# Changing a nanobody against an anti-sigma B factor antagonist

The target is an anti-sigma B factor antagonist: MQDLHACNLQRWGLATLSNMLEQPLTHSFTDGKSAGTTILKLVGPLTLSTMFGFQNEFRAKTPQVMIVDLSESPYMDSAGLGLLMNYYVSAESHGRKLLLAGANERITAVMQMTKVDKILKNFPAVDAAEASL

The starting binder is a nanobody (VHH): QVQLVESGGGMVQPGGSLRLSCAASGFTFNSLLLSWVRRAPGKGPEWVSYIDRLTGRIDYADSVKGRFTISRDNAKNTLYLQMNSLKPEDTALYYCARSGLTESFGLQTIWGQGTQVTVSS

Predicted structure:
Amino acid sequence: MQDLHACNLQRWGLATLSNMLEQPLTHSFTDGKSAGTTILKLVGPLTLSTMFGFQNEFRAKTPQVMIVDLSESPYMDSAGLGLLMNYYVSAESHGRKLLLAGANERITAVMQMTKVDKILKNFPAVDAAEASL
Amino acid sequence: QVQLVESGGGMVQPGGSLRLSCAASGFTFNSLLLSWVRRAPGKGPEWVSYIDRLTGRIDYADSVKGRFTISRDNAKNTLYLQMNSLKPEDTALYYCARSGLTESFGLQTIWGQGTQVTVSS
Repeated sequence: MQDLHACNLQRWGLATLSNMLEQPLTHSFTDGKSAGTTILKLVGPLTLSTMFGFQNEFRAKTPQVMIVDLSESPYMDSAGLGLLMNYYVSAESHGRKLLLAGANERITAVMQMTKVDKILKNFPAVDAAEASL
Repeated sequence: QVQLVESGGGMVQPGGSLRLSCAASGFTFNSLLLSWVRRAPGKGPEWVSYIDRLTGRIDYADSVKGRFTISRDNAKNTLYLQMNSLKPEDTALYYCARSGLTESFGLQTIWGQGTQVTVSS
């Protein structure tokens, strides 16, 4: 495990490059076109390791409709799927909605393997999700 | 009812190794996420490693990469954490956790009681 060592300056560079090659998750909330609609934009993968920084904020947001824009999310794992499903269950119990938009083939495959695709609606884009309302 | 029991903790000198085990008992629980979490004295919980059975993803916290290895034995319904090159900062109570989707499609997580790992001279 010593083959990655270099001088202190190069070690800093290698560590920084390694962190930059790991795709982080960033998020933003914006208002949708319809009243009571919030759009959560995710950029990056939704996994156990990436969702730590926003999951409490996500759970606390309770708009009448939440649309999760996955168009810039390359993949998710079971923890990410679980976060969305737990939000869905909570929203449904209070008469609120969760919709997904822009999920790619890797994400839709994960949803299909768990049959979550029959429960969470995924639209091609945010505009399509809003039009369904 | 599923119960998780961790074992294999103990005292070890820096540079030593330990192998933690987490056995599930009770009825079968279809877990999608199998993980190790630790809590050092006076600190909050820190995830250490996980296996995602749905996607096949295995990942580690940066602080343990290259030193720790997560694995499982499906026949024994047991999760393992091989810990090599242990450091004093690895001292913590180590918990296993299993998460799966319920019939209501909510993600449920079951935790063990923890096993203590102490790394000191």

Numbering runs sequentially along each chain and follows no antibody scheme. All structures and binding outcomes here are computed rather than measured.

## The site

The nanobody sits on a mostly helical surface, where the target's hydrophobic Leu48, Met85, Val110, Met113 and Ile119 lie among its polar Ser49, Ser78, Asn86 and Thr114. Target loops add the acidic Glu22 and Asp77. The starting binder makes contact mainly through its CDR2 and CDR3 loops and framework Trp47.

## Trial 1: Leu32 to His

Binder Leu32, in CDR1, grazes target Ser78 and Thr114. The His variant's predicted affinity sinks below that of the starting design, so Leu stays. No reliable pose emerges, and the faint original contacts do not explain the loss.

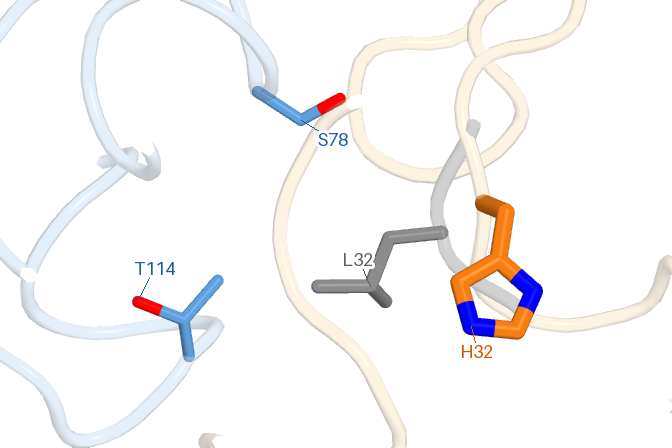
Leu32 to His, with the old side chain in gray, the new one in orange, and target Ser78 and Thr114 in blue. These views use one predicted model apiece and draw its polar contacts as dashes; the description keeps to bonds found in a majority of the models.

## Trial 2: Asp52 to Phe

Binder Asp52, in CDR2, hydrogen-bonds to the side chain and backbone of target Ser78, while lying near the like charge of target Asp77. Modelled with the target, the Phe variant seems a weaker binder and is dropped. Its placement is uncertain, but losing the hydrogen bonds probably costs more than relieving the repulsion gains.

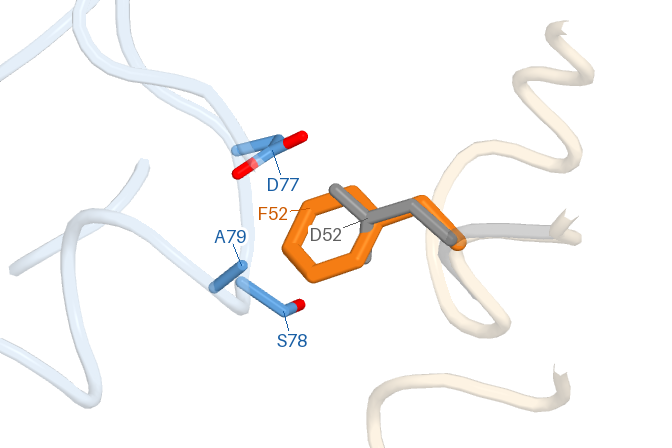
Asp52 to Phe, laid onto the earlier pose, with target Asp77, Ser78 and Ala79.

## Trial 3: Leu107 to Trp

Binder Leu107, in CDR3, rests on target Gly82, and its backbone hydrogen-bonds to target Asn86. When Trp is modelled here, the complex is greatly stabilized, making this the best design so far.

Trp keeps those contacts and reaches target Ser78, while binder Phe105 gains target Lys115 and Val116. Glycine leaves an open patch on a helix, which the broad indole ring probably covers better than Leu does.

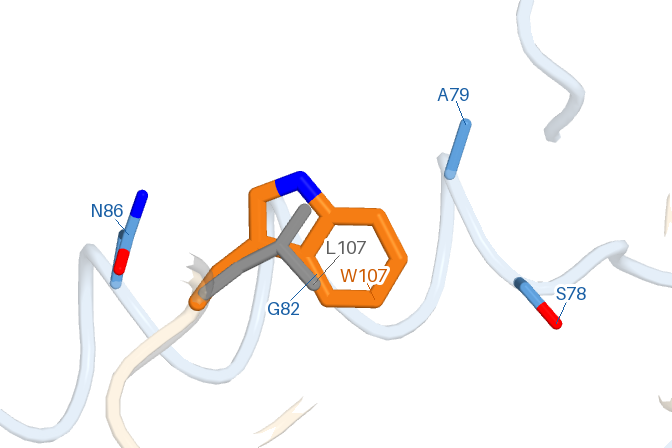
Leu107 to Trp, with target Ser78, Ala79, Gly82 and Asn86.

## Trial 4: Leu101 to Phe

Binder Leu101, in CDR3, lies against target Met85 and Thr114. After the change, predicted affinity is about the same, so Leu remains. The ring additionally reaches target Leu81, Gly82 and Val116. Elsewhere, binder Leu54 gains target Ser78 and binder Trp47 loses target Leu48, so gains and losses may cancel.

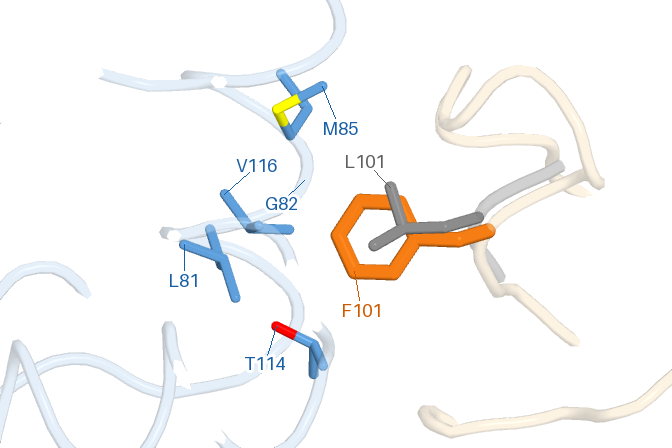
Leu101 to Phe, with target Leu81, Gly82, Met85, Thr114 and Val116.

## Trial 5: Phe105 to Val

Binder Phe105, in CDR3, nestles against target Met85, Lys115, Val116 and Ile119. The Val variant's predicted engagement with the target fades, and Phe is retained. The pose shifts, bringing binder Trp107 against target Asn86, but Val only brushes target Val89. It seems too short to span the largely hydrophobic patch that the ring covers.

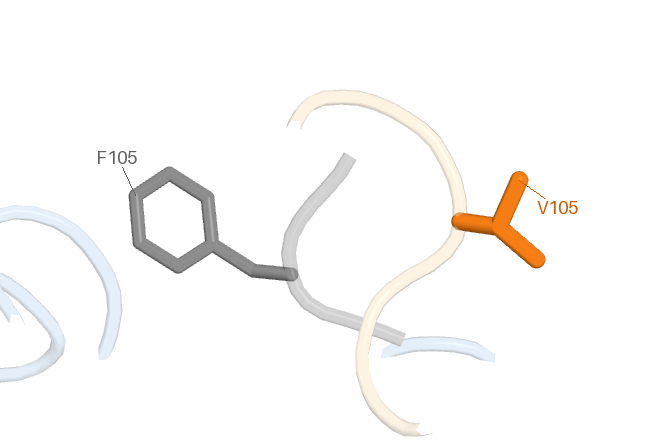
Phe105 to Val, with the old binder laid onto the new pose.

## Trial 6: Phe105 to Gly and Gly106 to Ile

Binder Phe105 covers that same patch, while its neighbour Gly106 skims target Asn86 and Val89. The double variant's predicted affinity falls below that of the best design so far, and the pair is dropped. Gly105 makes only faint contact with target Met85 and Val89, as does Ile106 with target Asn86 and Val89. The missing ring is a plausible cause, though this trial alone cannot separate the changes.

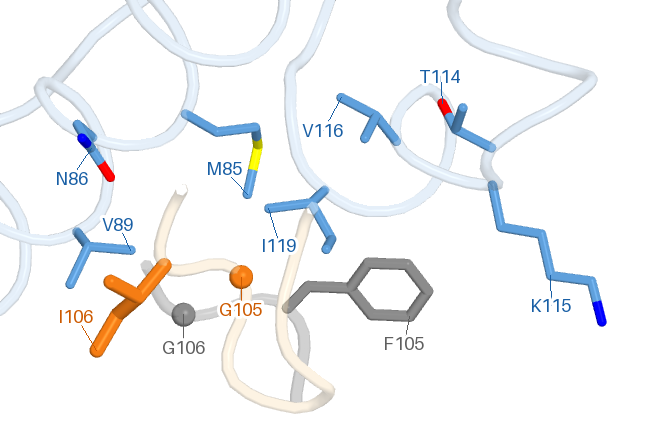
Phe105 to Gly and Gly106 to Ile, with target residues including Met85, Asn86, Val89, Val116 and Ile119.

## Trial 7: Gly106 to Ile

Binder Gly106, in light contact with target Asn86 and Val89, now changes alone. In the modelled complex, the variant seems to bind about as well as before, so Gly stays. Ile only grazes target Asn86, against which binder Trp107 now packs. This result points to the loss of Phe105 as the problem in trial 6.

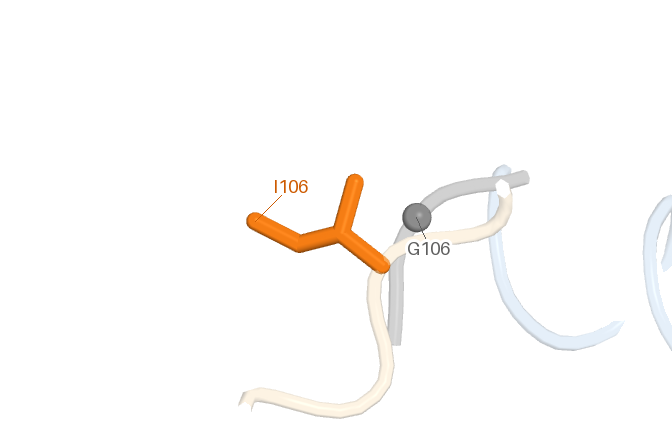
Gly106 to Ile, with the old binder laid onto the new pose.

## Trial 8: Arg53 to Leu

Binder Arg53, in CDR2, has no consistent contact with the target. When Leu is modelled, the stability of the complex is essentially unaffected, and Arg is kept. Leu finds no partner either, which probably explains why losing the charge matters so little.

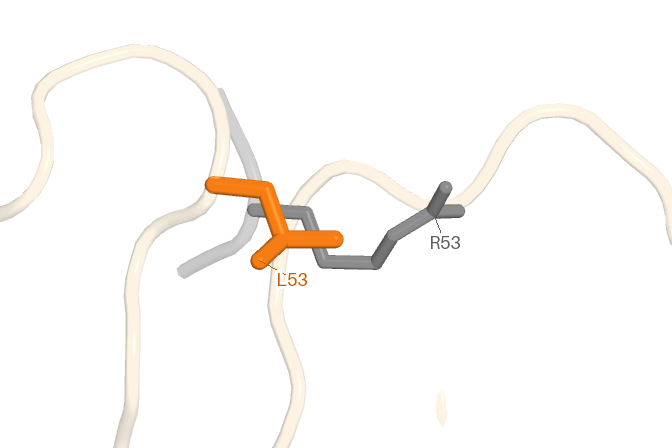
Arg53 to Leu, with no target residue near enough to draw.

## Trial 9: Tyr50 to Arg

Binder Tyr50, in CDR2, leans on target Leu48 and hydrogen-bonds to target Asp77. After the change, predicted affinity is lower, so Tyr stays.

Arg touches target Met20 and Leu48 but forms no salt bridge with Asp77. The pose shifts: the binder's framework meets target Trp12 and Leu17, while its Trp47 and Asp59 lose target Ser49 and its Leu101 loses target Thr114. Tyrosine's rigid ring and hydroxyl may help hold the original orientation.

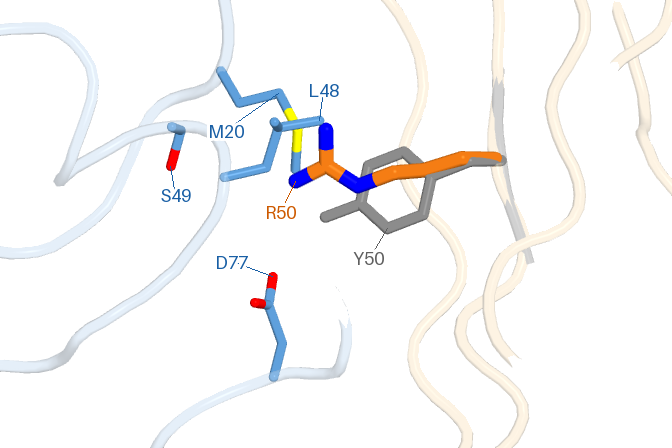
Tyr50 to Arg, with the old binder laid onto the new pose beside target Met20, Leu48, Ser49 and Asp77.

## Trial 10: Leu101 to Phe and Gly106 to Ile

Binder Leu101 contacts target Met85 and Thr114, and binder Gly106 skims target Asn86 and Val89. With both changed, predicted engagement intensifies, and they join Trp107 in the best design so far.

Phe again adds target Leu81, Gly82 and Val116, while Ile only brushes target Asn86. Neither change helps clearly alone, so the credit belongs to the pair. Replacing flexible Gly may steady the loop around the larger ring, but the contacts do not establish this.

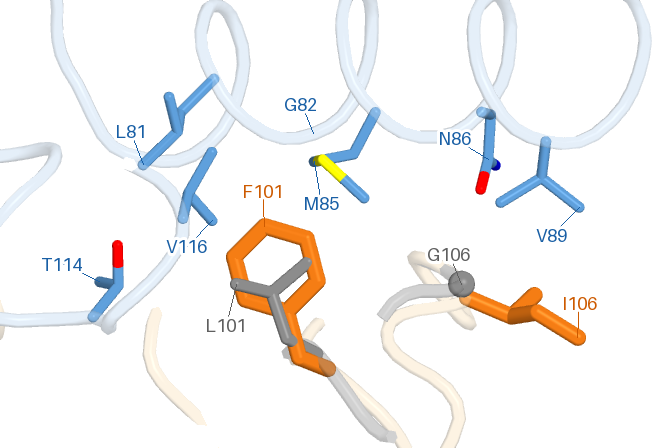
Leu101 to Phe and Gly106 to Ile, with target residues including Leu81, Gly82, Met85, Asn86 and Val116.

## Trial 11: Trp107 to Val

Binder Trp107 now covers target Ser78, Ala79 and Gly82 and keeps its backbone hydrogen bond to Asn86. The Val variant's predicted affinity sinks far below that of the best design so far, so Trp stays. Val touches target Gly82 and Asn86 but loses Ser78, Ala79 and the hydrogen bond. Hydrophobicity without reach appears insufficient here.

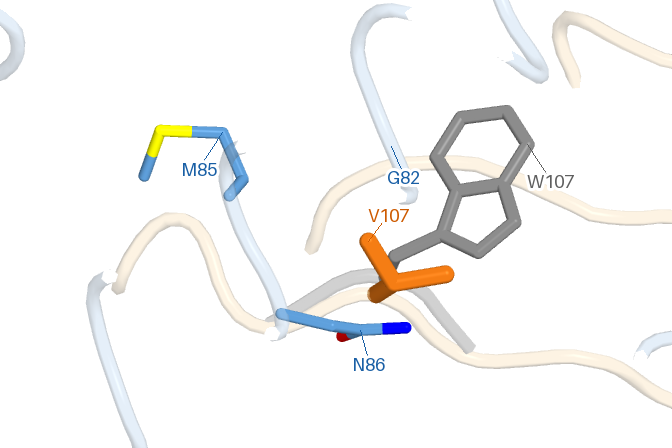
Trp107 to Val, with the old binder laid onto the new pose beside target Gly82, Met85 and Asn86.

## Trial 12: Trp107 to Ser

The binder's indole over target Ser78, Ala79 and Gly82 gives way to a small polar side chain. Modelled with the target, this variant seems a far weaker binder and is dropped. It has no dependable pose, but the result fits a need for broad coverage of this helix.

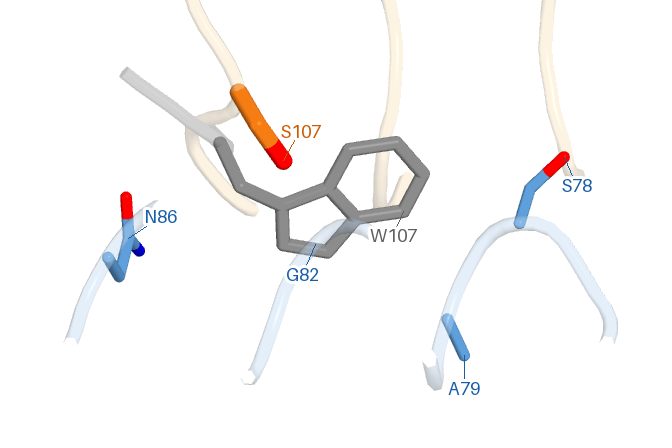
Trp107 to Ser, laid onto the earlier pose, with target Ser78, Ala79, Gly82 and Asn86.

## Trial 13: Phe105 to Trp and Trp107 to Ala

Binder Phe105 touches target Met85, Lys115, Val116 and Ile119, while binder Trp107 lies over the target's Gly82 patch. When both changes are modelled, the complex is greatly destabilized, and neither is kept. The binder cannot be placed reliably. Earlier trials suggest that losing Trp107 could suffice, so the effect of Trp105 remains unknown.

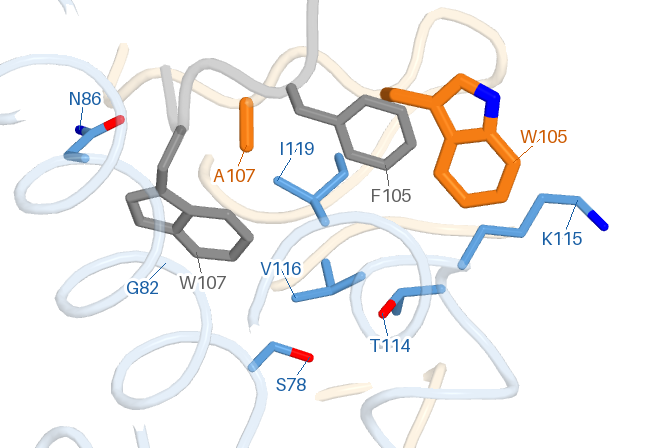
Phe105 to Trp and Trp107 to Ala, laid onto the earlier pose, with target residues including Ser78, Gly82, Val116 and Ile119.

## Trial 14: Asp59 to Gly and Ile106 to Trp

Binder Asp59, in CDR2, hydrogen-bonds to target Ser49 near the like-charged target Glu22, and binder Ile106 grazes target Asn86. After both changes, predicted affinity is about the same, and neither is carried forward.

Gly59 has no steady contact, whereas Trp106 settles against target Asn86 and Val89, and binder Thr55 gains target Asp77. New packing and reduced repulsion may offset the lost hydrogen bond, or each change may matter little.

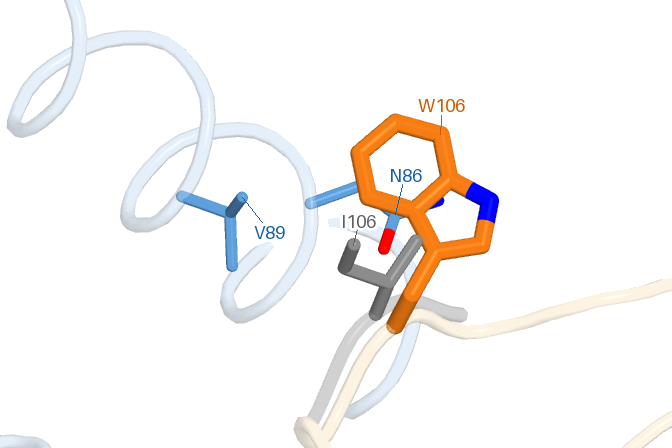
Ile106 to Trp, with target Asn86 and Val89.

## Trial 15: Arg57 to Ile

Binder Arg57, in CDR2, forms a salt bridge with target Glu22. The Ile variant's engagement is predicted to intensify, making it the best design so far.

Ile lies against target Tyr75, while binder Leu33 gains target Ala79 and binder Leu54 loses target Ser78. Surface salt bridges often contribute little because water competes for the charges, so nonpolar contact with the tyrosine may be worth more.

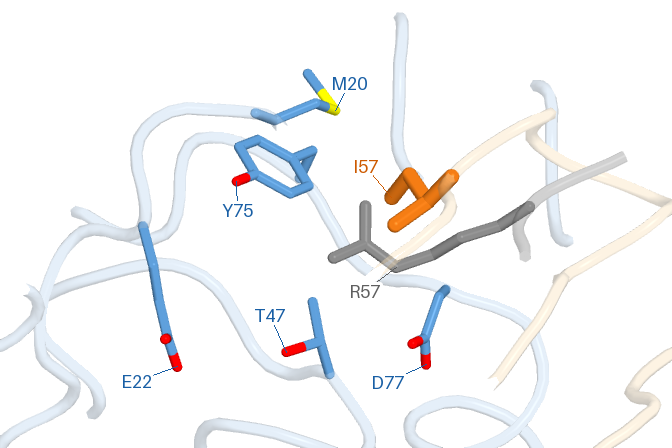
Arg57 to Ile, with target Met20, Glu22, Thr47, Tyr75 and Asp77.

## Trial 16: Asp52 to Tyr

Binder Asp52 fits against target Asp77 and Ser78, still hydrogen-bonding to the latter. The Tyr variant's predicted affinity falls far below that of the best design so far, so Asp stays. As with Phe, no trustworthy pose emerges. A bulky ring, even with a hydroxyl, probably cannot reproduce the compact hydrogen bonding of Asp.

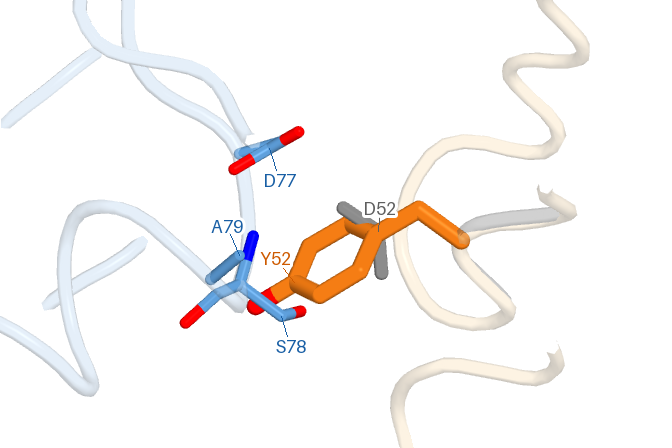
Asp52 to Tyr, laid onto the earlier pose, with target Asp77, Ser78 and Ala79.

## Trial 17: Phe101 to Arg

Binder Phe101 contacts target Leu81, Gly82, Met85, Thr114 and Val116. In the modelled complex, the Arg variant seems a far weaker binder, and Phe is retained. Arg only skims target Thr114 and Val116. The pose shifts, with binder Phe105 losing target Val116 and binder Trp107 losing target Ala79. This mostly nonpolar patch probably accommodates a charge poorly.

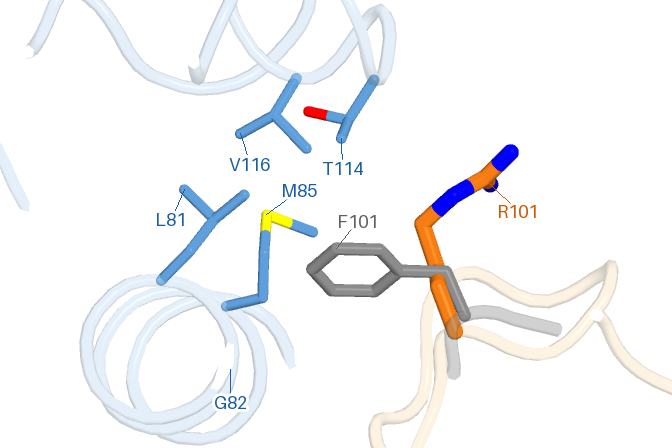
Phe101 to Arg, with target Leu81, Gly82, Met85, Thr114 and Val116.

## The final design

The overall best design carries Arg57 to Ile, Leu101 to Phe, Gly106 to Ile and Leu107 to Trp. It is predicted to bind far better than the start, with a confidently modelled interface.

Its sequence is: QVQLVESGGGMVQPGGSLRLSCAASGFTFNSLLLSWVRRAPGKGPEWVSYIDRLTGIIDYADSVKGRFTISRDNAKNTLYLQMNSLKPEDTALYYCARSGFTESFIWQTIWGQGTQVTVSS

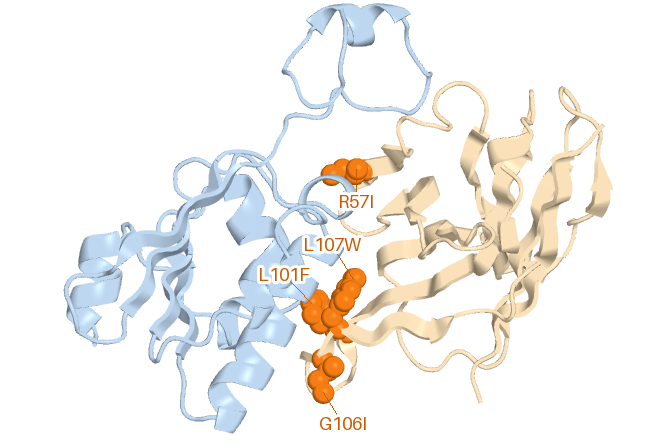
The final complex, with the target in pale blue, the binder in pale orange and the changed side chains as orange spheres.

## What this target wants

The predictions favor an aromatic CDR3 laid across the target's helices. Binder Trp107 covers target Ser78, Ala79 and Gly82, while binder Phe101 and Phe105 share the hydrophobic surface around target Met85 and Val116. Phe101 shows its advantage over Leu only together with Ile106.

In CDR2, they favor a mix of polar and nonpolar contacts: compact Asp52 hydrogen-bonded to target Ser78, Tyr50 linking target Leu48 and Asp77, and hydrophobic Ile57 against target Tyr75.

They disfavor smaller side chains at binder positions 105 and 107, Arg at 50 or 101, Phe or Tyr at 52, and His at 32. Charge pairing alone is a poor guide here, since the favored design gives up a salt bridge and keeps an Asp beside a like charge.